# Designing a minibinder against NrdH-redoxin

The site on NrdH-redoxin, a small bacterial redox protein, posed a problem of mixed chemistry. Greasy side chains, which favor burial, lay among charged and polar groups, which need partners once water is pushed away. A binder had to accommodate both across loops, strands and helices.

Target sequence: MSPPQNVKKPLLSAGNWANQPPAHRVTLLTKDGCHLCEDARAVVTAACRDTGSEFTEVDITTDSALLRDYANYIPVVFVDGAPWDQLRIDEQRLRNMLG

Starting binder, 84 residues: SPREALNELARILRELLSQNPDEFDRRLFRRFRREARKAARAFRRRDRGLARLLERIADEARRSRDADRILRLFMEFLREFQRQ

Modelled complex:
């Protein structure tokens, strides 16, 4: 994308926004009554807030395939669509991945 | 099957980790130990190294009864199991 014709035109700007790292998309699989999920939610929420990553939580009971595959291993963290970690989420390791 | 054994083991481990730290449930640790040894037997013909890791997990459940330590060993097992 070309530099802006006028610095006052924020659309189509190629300035510093073009050099920002892309935001990550983080998905946390959980369900109600999952004690391990509370700690993970806190860790993931804070990490995503601090790094500007998108965060979505998915209740696995809403999808039979997710329930079948992940019920015994939640919380499960996906980063950019790929499974990344499970059971107990290391905060520093996640922040390093996102940051 | 090995997958069914691992799923049951994970389910019991999650219950152990959800206990109030001020409460100790010997029956749950005994159940975990029993299922870990069962899982080890299911793996013995498939991968002796993985079977030995499961036996270590069972021994830890008997000795320390420390759910966090058991979790660390189980995560080591899962990573090794998934390595191919």
């Amino acid at each position: 994308m070309s530099p802006p014709q006028n610095v006052k035109k924020p659309l189509l700007s190629a300035g510093n926004w073009a050099n920002q790292p892309p935001a990550h998309r983080v998905t946390l699989l959980t369900k109600d009554g999952c004690h391990l999920c509370e700690d993970a939610r806190a860790v993931v929420t804070a990490a995503c807030r601090d790094t500007g990553s998108e965060f979505t939580e998915v209740d696995i009971t809403t999808d039979s395939a997710l329930l079948r595959d992940y019920a015994n291993y939640i919380p499960v963290v996906f980063v950019d669509g790929a499974p990344w970690d499970q059971l107990r989420i290391d905060e520093q390791r996640l922040r390093n991945m996102l940051g | 099957s090995p997958r069914e054994a691992l799923n049951e083991l994970a389910r019991i481990l999650r219950e152990l980790l959800s206990q109030n730290p001020d409460e100790f449930d010997r029956r749950l640790f005994r159940r975990f130990r029993r299922e870990a040894r069962k899982a080890a037997r299911a793996f013995r013909r498939r991968d002796r190294g993985l079977a030995r890791l499961l036996e270590r997990i069972a021994d830890e459940a008997r000795r320390s009864r420390d759910a966090d330590r058991i979790l660390r060993l189980f995560m080591e097992f899962l990573r090794e199991f998934q390595r191919q």

All structures and binding outcomes here were computed, not measured.

The binder initially met the target with two helices. Helix 1 faced the target's L36 and its N72–I74 loop, while helix 4 reached the target's Y73, L87 and R88. Each candidate carried mutations in the binder and was compared with the current lead, at first the starting design.

## R11->Y + L78->S

Relative to the current lead, R11->Y + L78->S was predicted to bind far worse. R11 in helix 1 had only grazed the target's N72, whereas L78 in helix 4 had rested against the target's Y73. Serine would remove that nonpolar cover, but the candidate had no reliable docked structure, and either mutation could have been responsible.

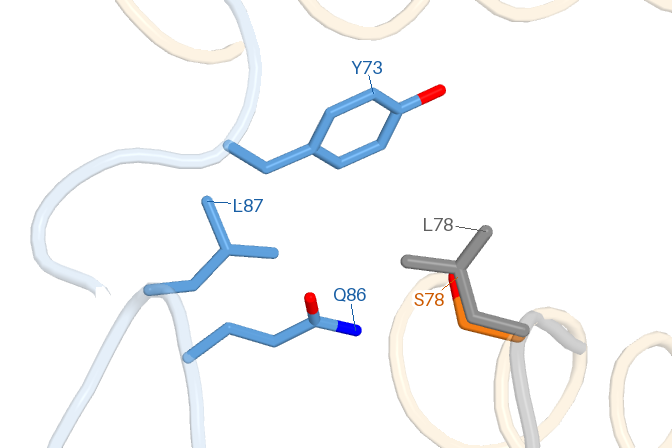
L78->S, laid onto the earlier pose near target Y73, Q86 and L87, with the old side chain gray, the new one orange and target residues blue. Throughout, dashed lines are the polar contacts of just the one model drawn; the text counts only contacts that most of the models share.

## N7->F + R14->K

With N7->F + R14->K present, the binder's predicted hold loosened greatly, and no trustworthy pose emerged. In helix 1, N7 had hydrogen-bonded to the target's Y73, and R14 had lain along its N72 and I74, bonding to the I74 backbone. Phenylalanine has no polar side-chain group, and lysine keeps arginine's charge without its broad array of hydrogen-bond donors. Either loss might have mattered.

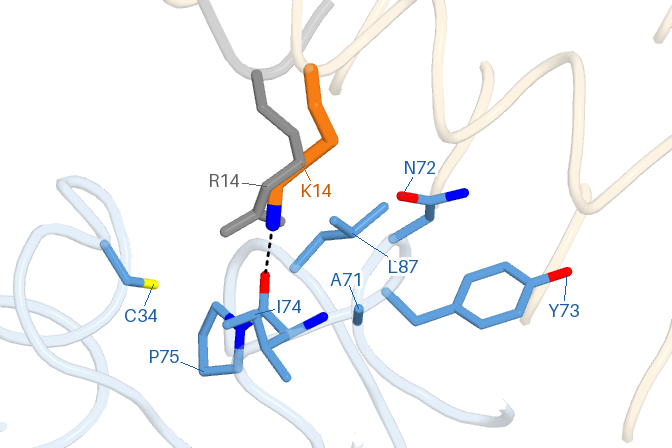
R14->K beside target N72, Y73 and I74.

## L17->Q + M75->R

Given L17->Q + M75->R, the candidate was expected to fall far short of the current lead. L17 in helix 1 had touched the target's L36, and M75 in helix 4 its L87. Both nonpolar contacts were handed to polar side chains, which cost more to bury, although the pose was too uncertain to test that explanation.

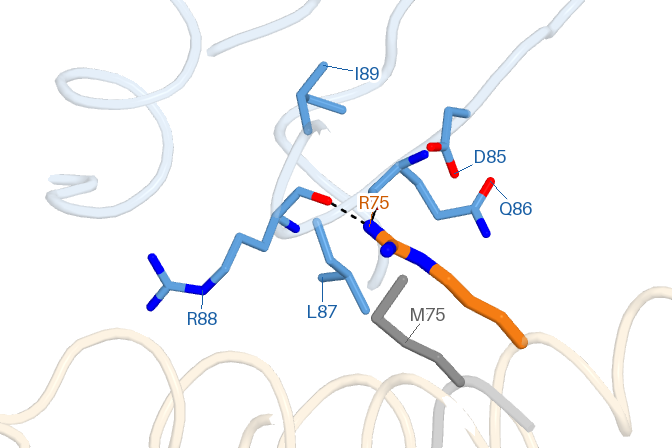
M75->R near target Q86, L87 and R88.

## L17->D + S18->M

After L17->D + S18->M, the modelled binder held on about as tightly as the current lead. D17 still lay against the target's L36, while M18 found no consistent partner where serine had brushed the target's H35. Binder R14 added a bond to the target's N72 backbone. Since position 17 accepted even a charge here, suspicion for the previous loss shifted toward M75->R.

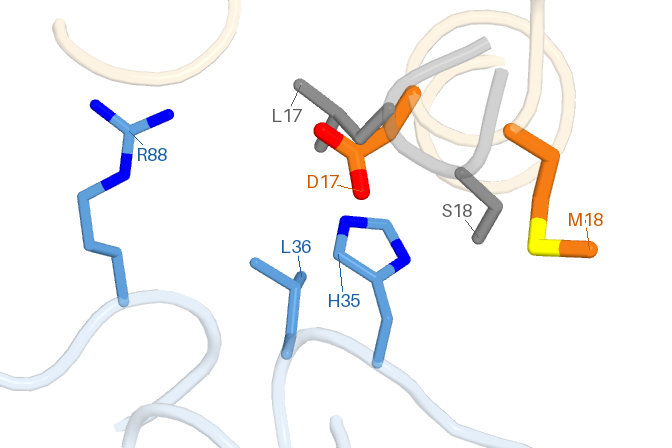
L17->D + S18->M near target H35, L36 and R88.

## N7->D + L78->M

Following N7->D + L78->M, the target was predicted to be bound better. D7 kept the hydrogen bond to the target's Y73 and added one involving backbone. Flexible M78 stayed on Y73 and also reached the target's Q86. Each mutation extended an existing contact, so the credit could not be divided. This candidate became the current lead.

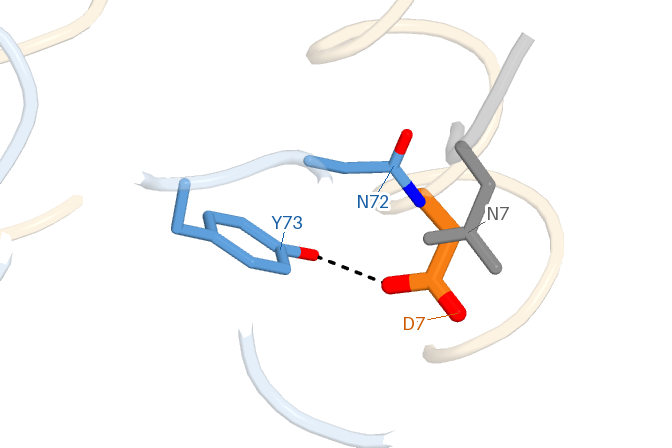
N7->D beside target N72 and Y73.

## M75->F

M75->F impaired predicted binding. Methionine had lain on the target's Q86, and the ring spread across its W84–Q86 strand. Helix 1 gained contacts, but binder F74 left the target's L87, and binder R79 lost its salt bridge to the target's D85. A rigid ring may have seated helix 4 less comfortably than a flexible chain, despite touching more of the strand.

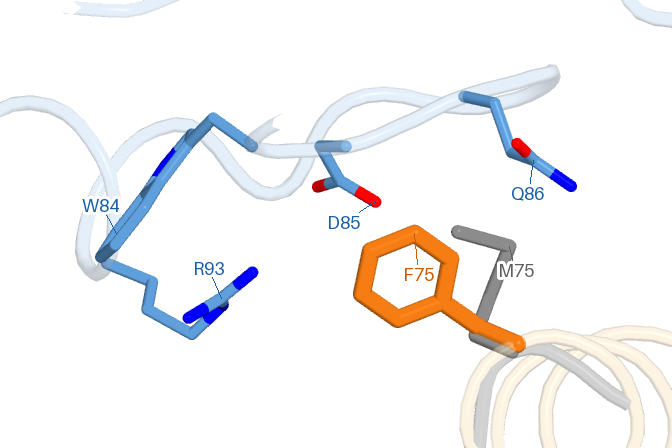
M75->F near target W84, D85 and Q86, with the old binder laid onto the new pose.

## S18->E

Compared with the current lead, S18->E was predicted to bind about the same. Neither serine nor glutamate engaged the target consistently from this helix 1 position, which suggested that the new charge stayed in water. Binder R14 lost its packing against the target's I74 at no evident cost.

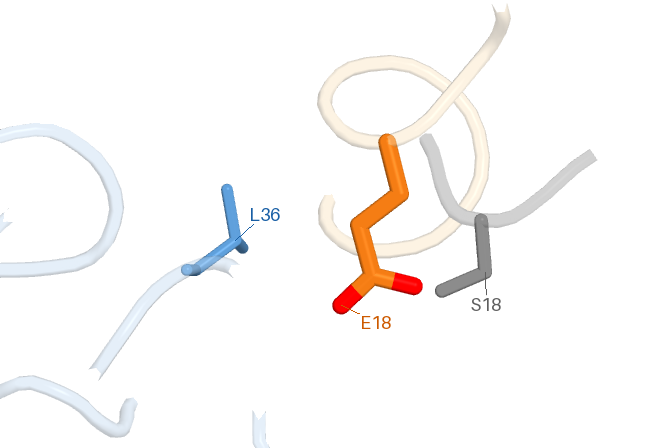
S18->E near target L36.

## R79->W + Q82->K

With R79->W + Q82->K in helix 4, the computed hold stayed about level. R79 had paired with the target's D85 but also sat near its like-charged R93. Tryptophan removed both interactions and only skimmed the target's P83. Position 82 traded a hydrogen bond to the target's Q86 for packing on P83. Gains and losses may have cancelled.

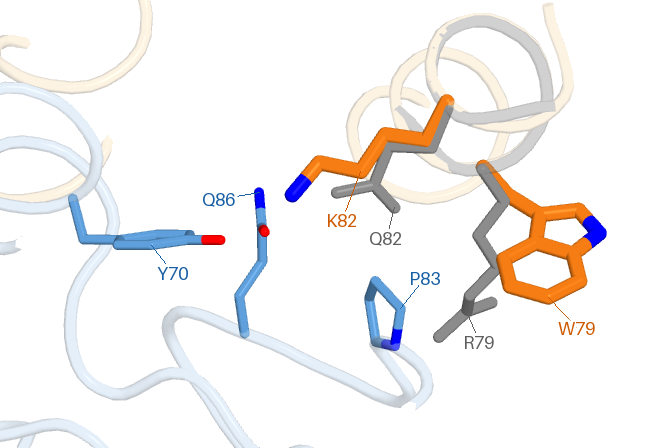
R79->W + Q82->K near target Y70, P83 and Q86, with the old binder laid onto the new pose.

## D7->L + R14->L

Given D7->L + R14->L, the candidate was expected to trail the current lead badly, and it could not be placed with confidence. D7 had bonded to the target's Y73, and R14 to its I74 backbone. Leucine side chains can do neither. Changing these two positions together again pointed to polar recognition of the loop, without showing which mattered more.

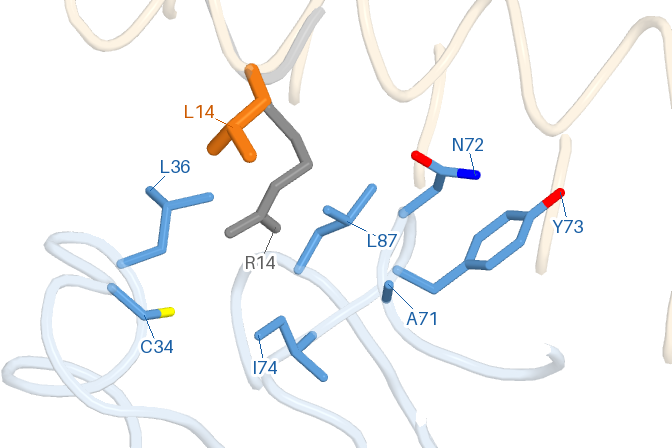
R14->L, laid onto the earlier pose near target N72, I74 and L87.

## F74->L + R79->Y

After F74->L + R79->Y, the predicted grip roughly matched the current lead's. Binder F74 had touched the target's L87 and R79 had paired with its D85, but neither replacement in helix 4 kept a steady contact. Binder L17 picked up the target's L87 and R88, perhaps compensating. Neither the ring nor the salt bridge appeared essential.

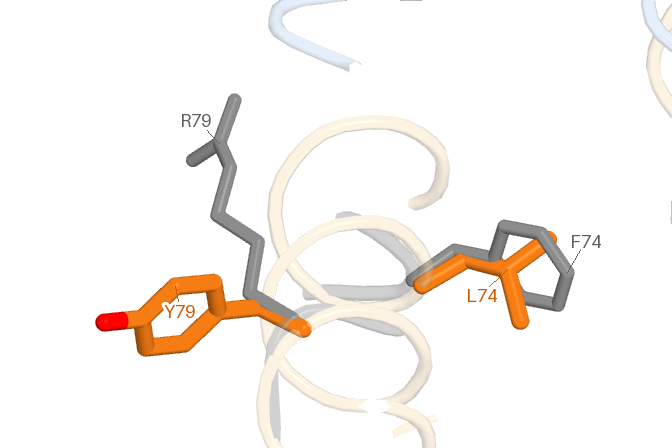
F74->L + R79->Y, with the old binder laid onto the new pose and no target residue close enough to draw.

## A10->Y

Following A10->Y, the target was expected to be bound far worse, with no dependable pose. The alanine in helix 1 had fitted against the target's N72 and Y73. As this mutation came alone, the loss belonged to it. Most likely, a space suited to a methyl group could not take an aromatic ring.

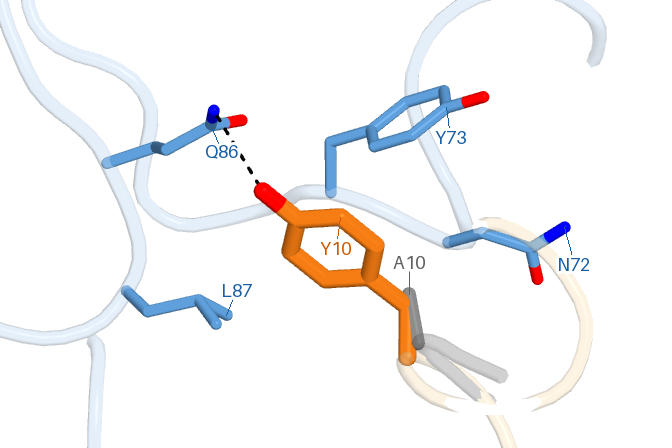
A10->Y near target N72, Y73, Q86 and L87.

## L6->K + L71->S

L6->K + L71->S weakened predicted binding. In helix 1, K6 formed a hydrogen bond to the target's Y73, which leucine had scarcely reached. In helix 4, S71 gave up leucine's packing on the target's L87 and R88 and offered nothing in return. Serine may have been too short, though its effect was not isolated.

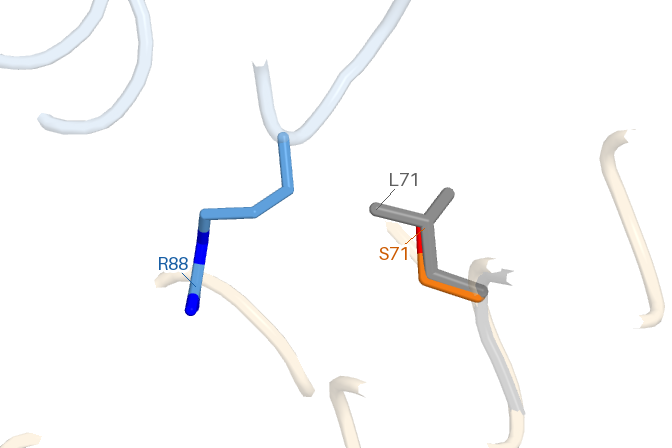
L71->S near target R88, with the old binder laid onto the new pose.

## R11->P + L17->V

Against the current lead, R11->P + L17->V was predicted to bind worse. P11 settled against the target's N72, while V17 lost the target's L36 and only grazed its R88. Proline lacks the backbone NH that a helix needs, and branched valine is shorter than leucine and less comfortable in helices. Either could have disturbed helix 1.

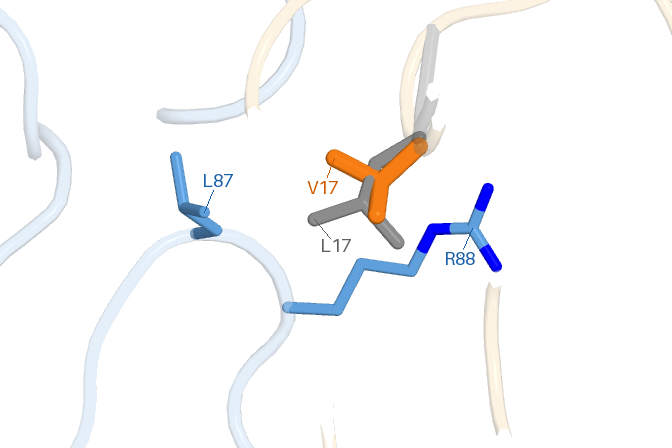
L17->V near target L87 and R88, with the old binder laid onto the new pose.

## K38->R + L71->N

With K38->R + L71->N present, the predicted hold tightened greatly. Position 38 in helix 2 had no regular target contact before or after. N71 still touched the target's L87 and now hydrogen-bonded to the backbone of its Q86 and R88. Binder R14 also gained a bond to the target's A71 backbone, while R79 lost its salt bridge.

An amide can both donate and accept hydrogen bonds, which suits exposed backbone, and asparagine reaches farther than serine. That made N71 the likelier cause, though it was never tested alone. Both mutations entered the current lead.

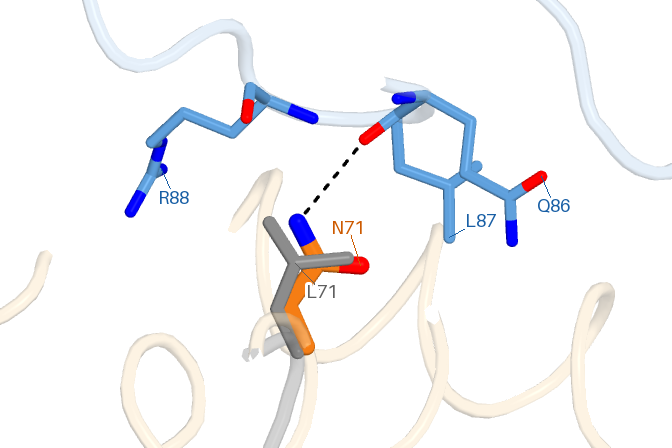
L71->N beside target Q86, L87 and R88, with the old binder laid onto the new pose.

## S18->E

Given S18->E on this newer background, the candidate was expected to surpass the current lead. Serine had just brushed the target's L36, whereas glutamate packed against it, presumably through its methylene groups. Binder R14 lost its bond to the target's A71. The same mutation had been neutral earlier, so its value seemed to depend on how helix 1 sat. It was carried forward.

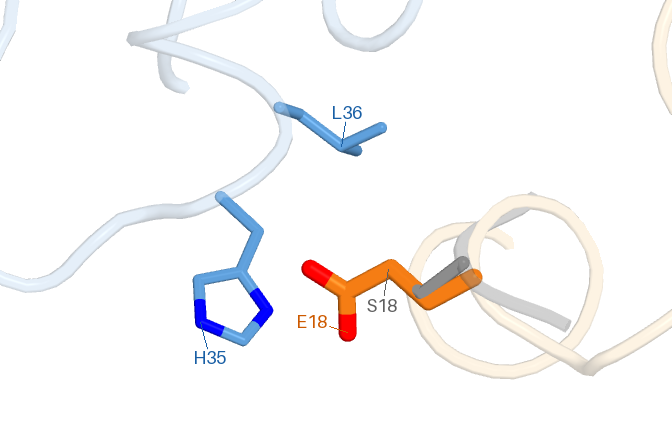
S18->E near target H35 and L36.

## R79->L

After R79->L, the modelled binder held on more tightly than the current lead. Arginine, already without its salt bridge, had remained close to the target's positive R93. Leucine removed that likely repulsion and packed on the target's P83. The earlier aromatic replacements had sacrificed a salt bridge and made little contact, which may explain why those candidates gained nothing. L79 joined the current lead.

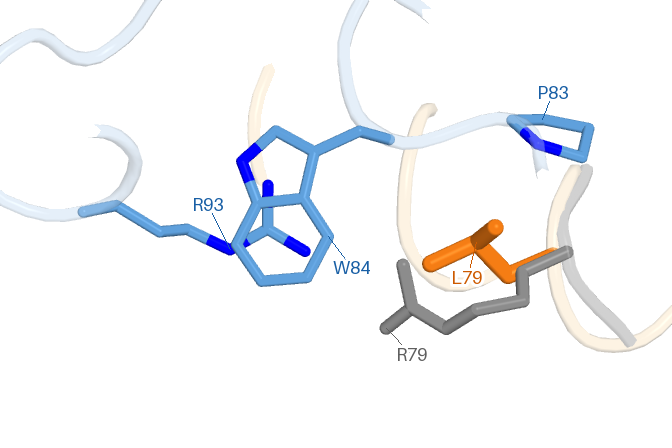
R79->L near target P83, W84 and R93.

## R3->L

Following R3->L, the target was predicted to be bound about equally well. R3, near the start of helix 1, had bonded to the target's D69 backbone, while leucine merely skimmed its Y73. Binder M75 also slipped off the target's P83. Such a peripheral hydrogen bond competes with water and may have contributed little.

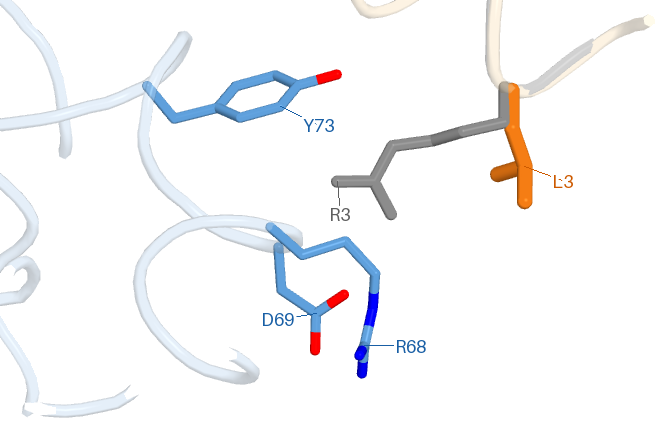
R3->L near target R68, D69 and Y73.

## L6->Y + D7->Y

L6->Y + D7->Y severely impaired predicted binding. Both tyrosines packed on the target's Y73, but the hydrogen bonds from binder positions 6 and 7 disappeared. Binder R3, A10 and F74 also lost contacts. The two rings may have crowded helix 1 out of its close fit against the loop.

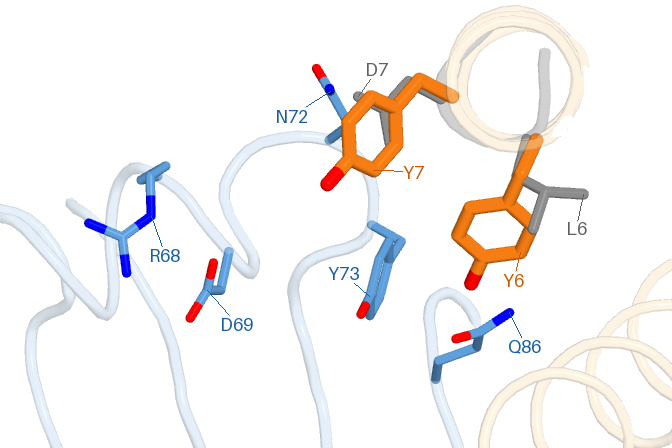
L6->Y + D7->Y near target R68, D69, N72, Y73 and Q86.

## D7->W + M75->Y

Relative to the current lead, D7->W + M75->Y was expected to bind far worse. W7 spread over the target's R68, D69 and A71–Y73, exchanging the Y73 hydrogen bonds for a backbone bond with N72. Y75 bonded to the target's P83–D85 backbone, where methionine had only packed, and binder L79 lost P83. The new contacts alone did not explain the loss, but it matched the earlier results with rings at both positions.

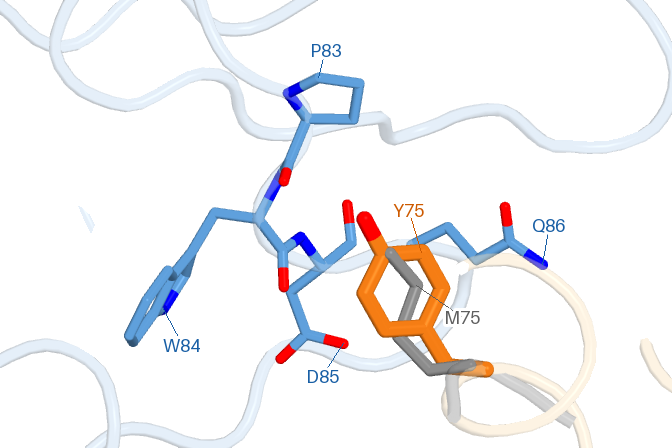
M75->Y along target P83, W84, D85 and Q86.

## The best design

The best design carried N7->D + S18->E + K38->R + L71->N + L78->M + R79->L. It had a confidently modelled interface and was predicted to bind far better than the start.

Final sequence: SPREALDELARILRELLEQNPDEFDRRLFRRFRREARRAARAFRRRDRGLARLLERIADEARRSRDADRINRLFMEFMLEFQRQ

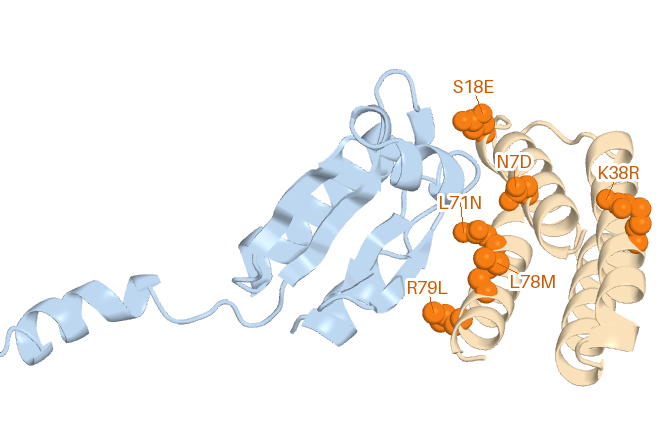
The whole final complex, with the target pale blue, the binder pale orange and the side chains that differ from the start as orange spheres.

## What this target wants from a binder

At the target's N72–I74 loop, the predictions favored a close, hydrogen-bonded fit from helix 1: a short polar side chain such as aspartate at binder position 7, alanine at 10, and arginine at 14 to reach the backbone. The evidence for 7 and 14 came only from paired mutations. Binder L17 and E18 covered the target's L36.

Along the target's P83–R88 stretch, the predictions favored asparagine at binder position 71 to pair with backbone, flexible methionine at 75, and leucine at 79 against P83. Binder M78 covered the target's Y73, and binder D68 kept a salt bridge to its R88, though that was never tested. Binder positions 3 and 74 appeared forgiving.

The predictions argued against rings at binder positions 7, 10 and 75 and against an unpaired positive charge near the target's R93. Less certainly, they disfavored serine at 71 or 78 and proline within helix 1. Overall, they favored side chains sized to their space and matched to the target's exposed backbone.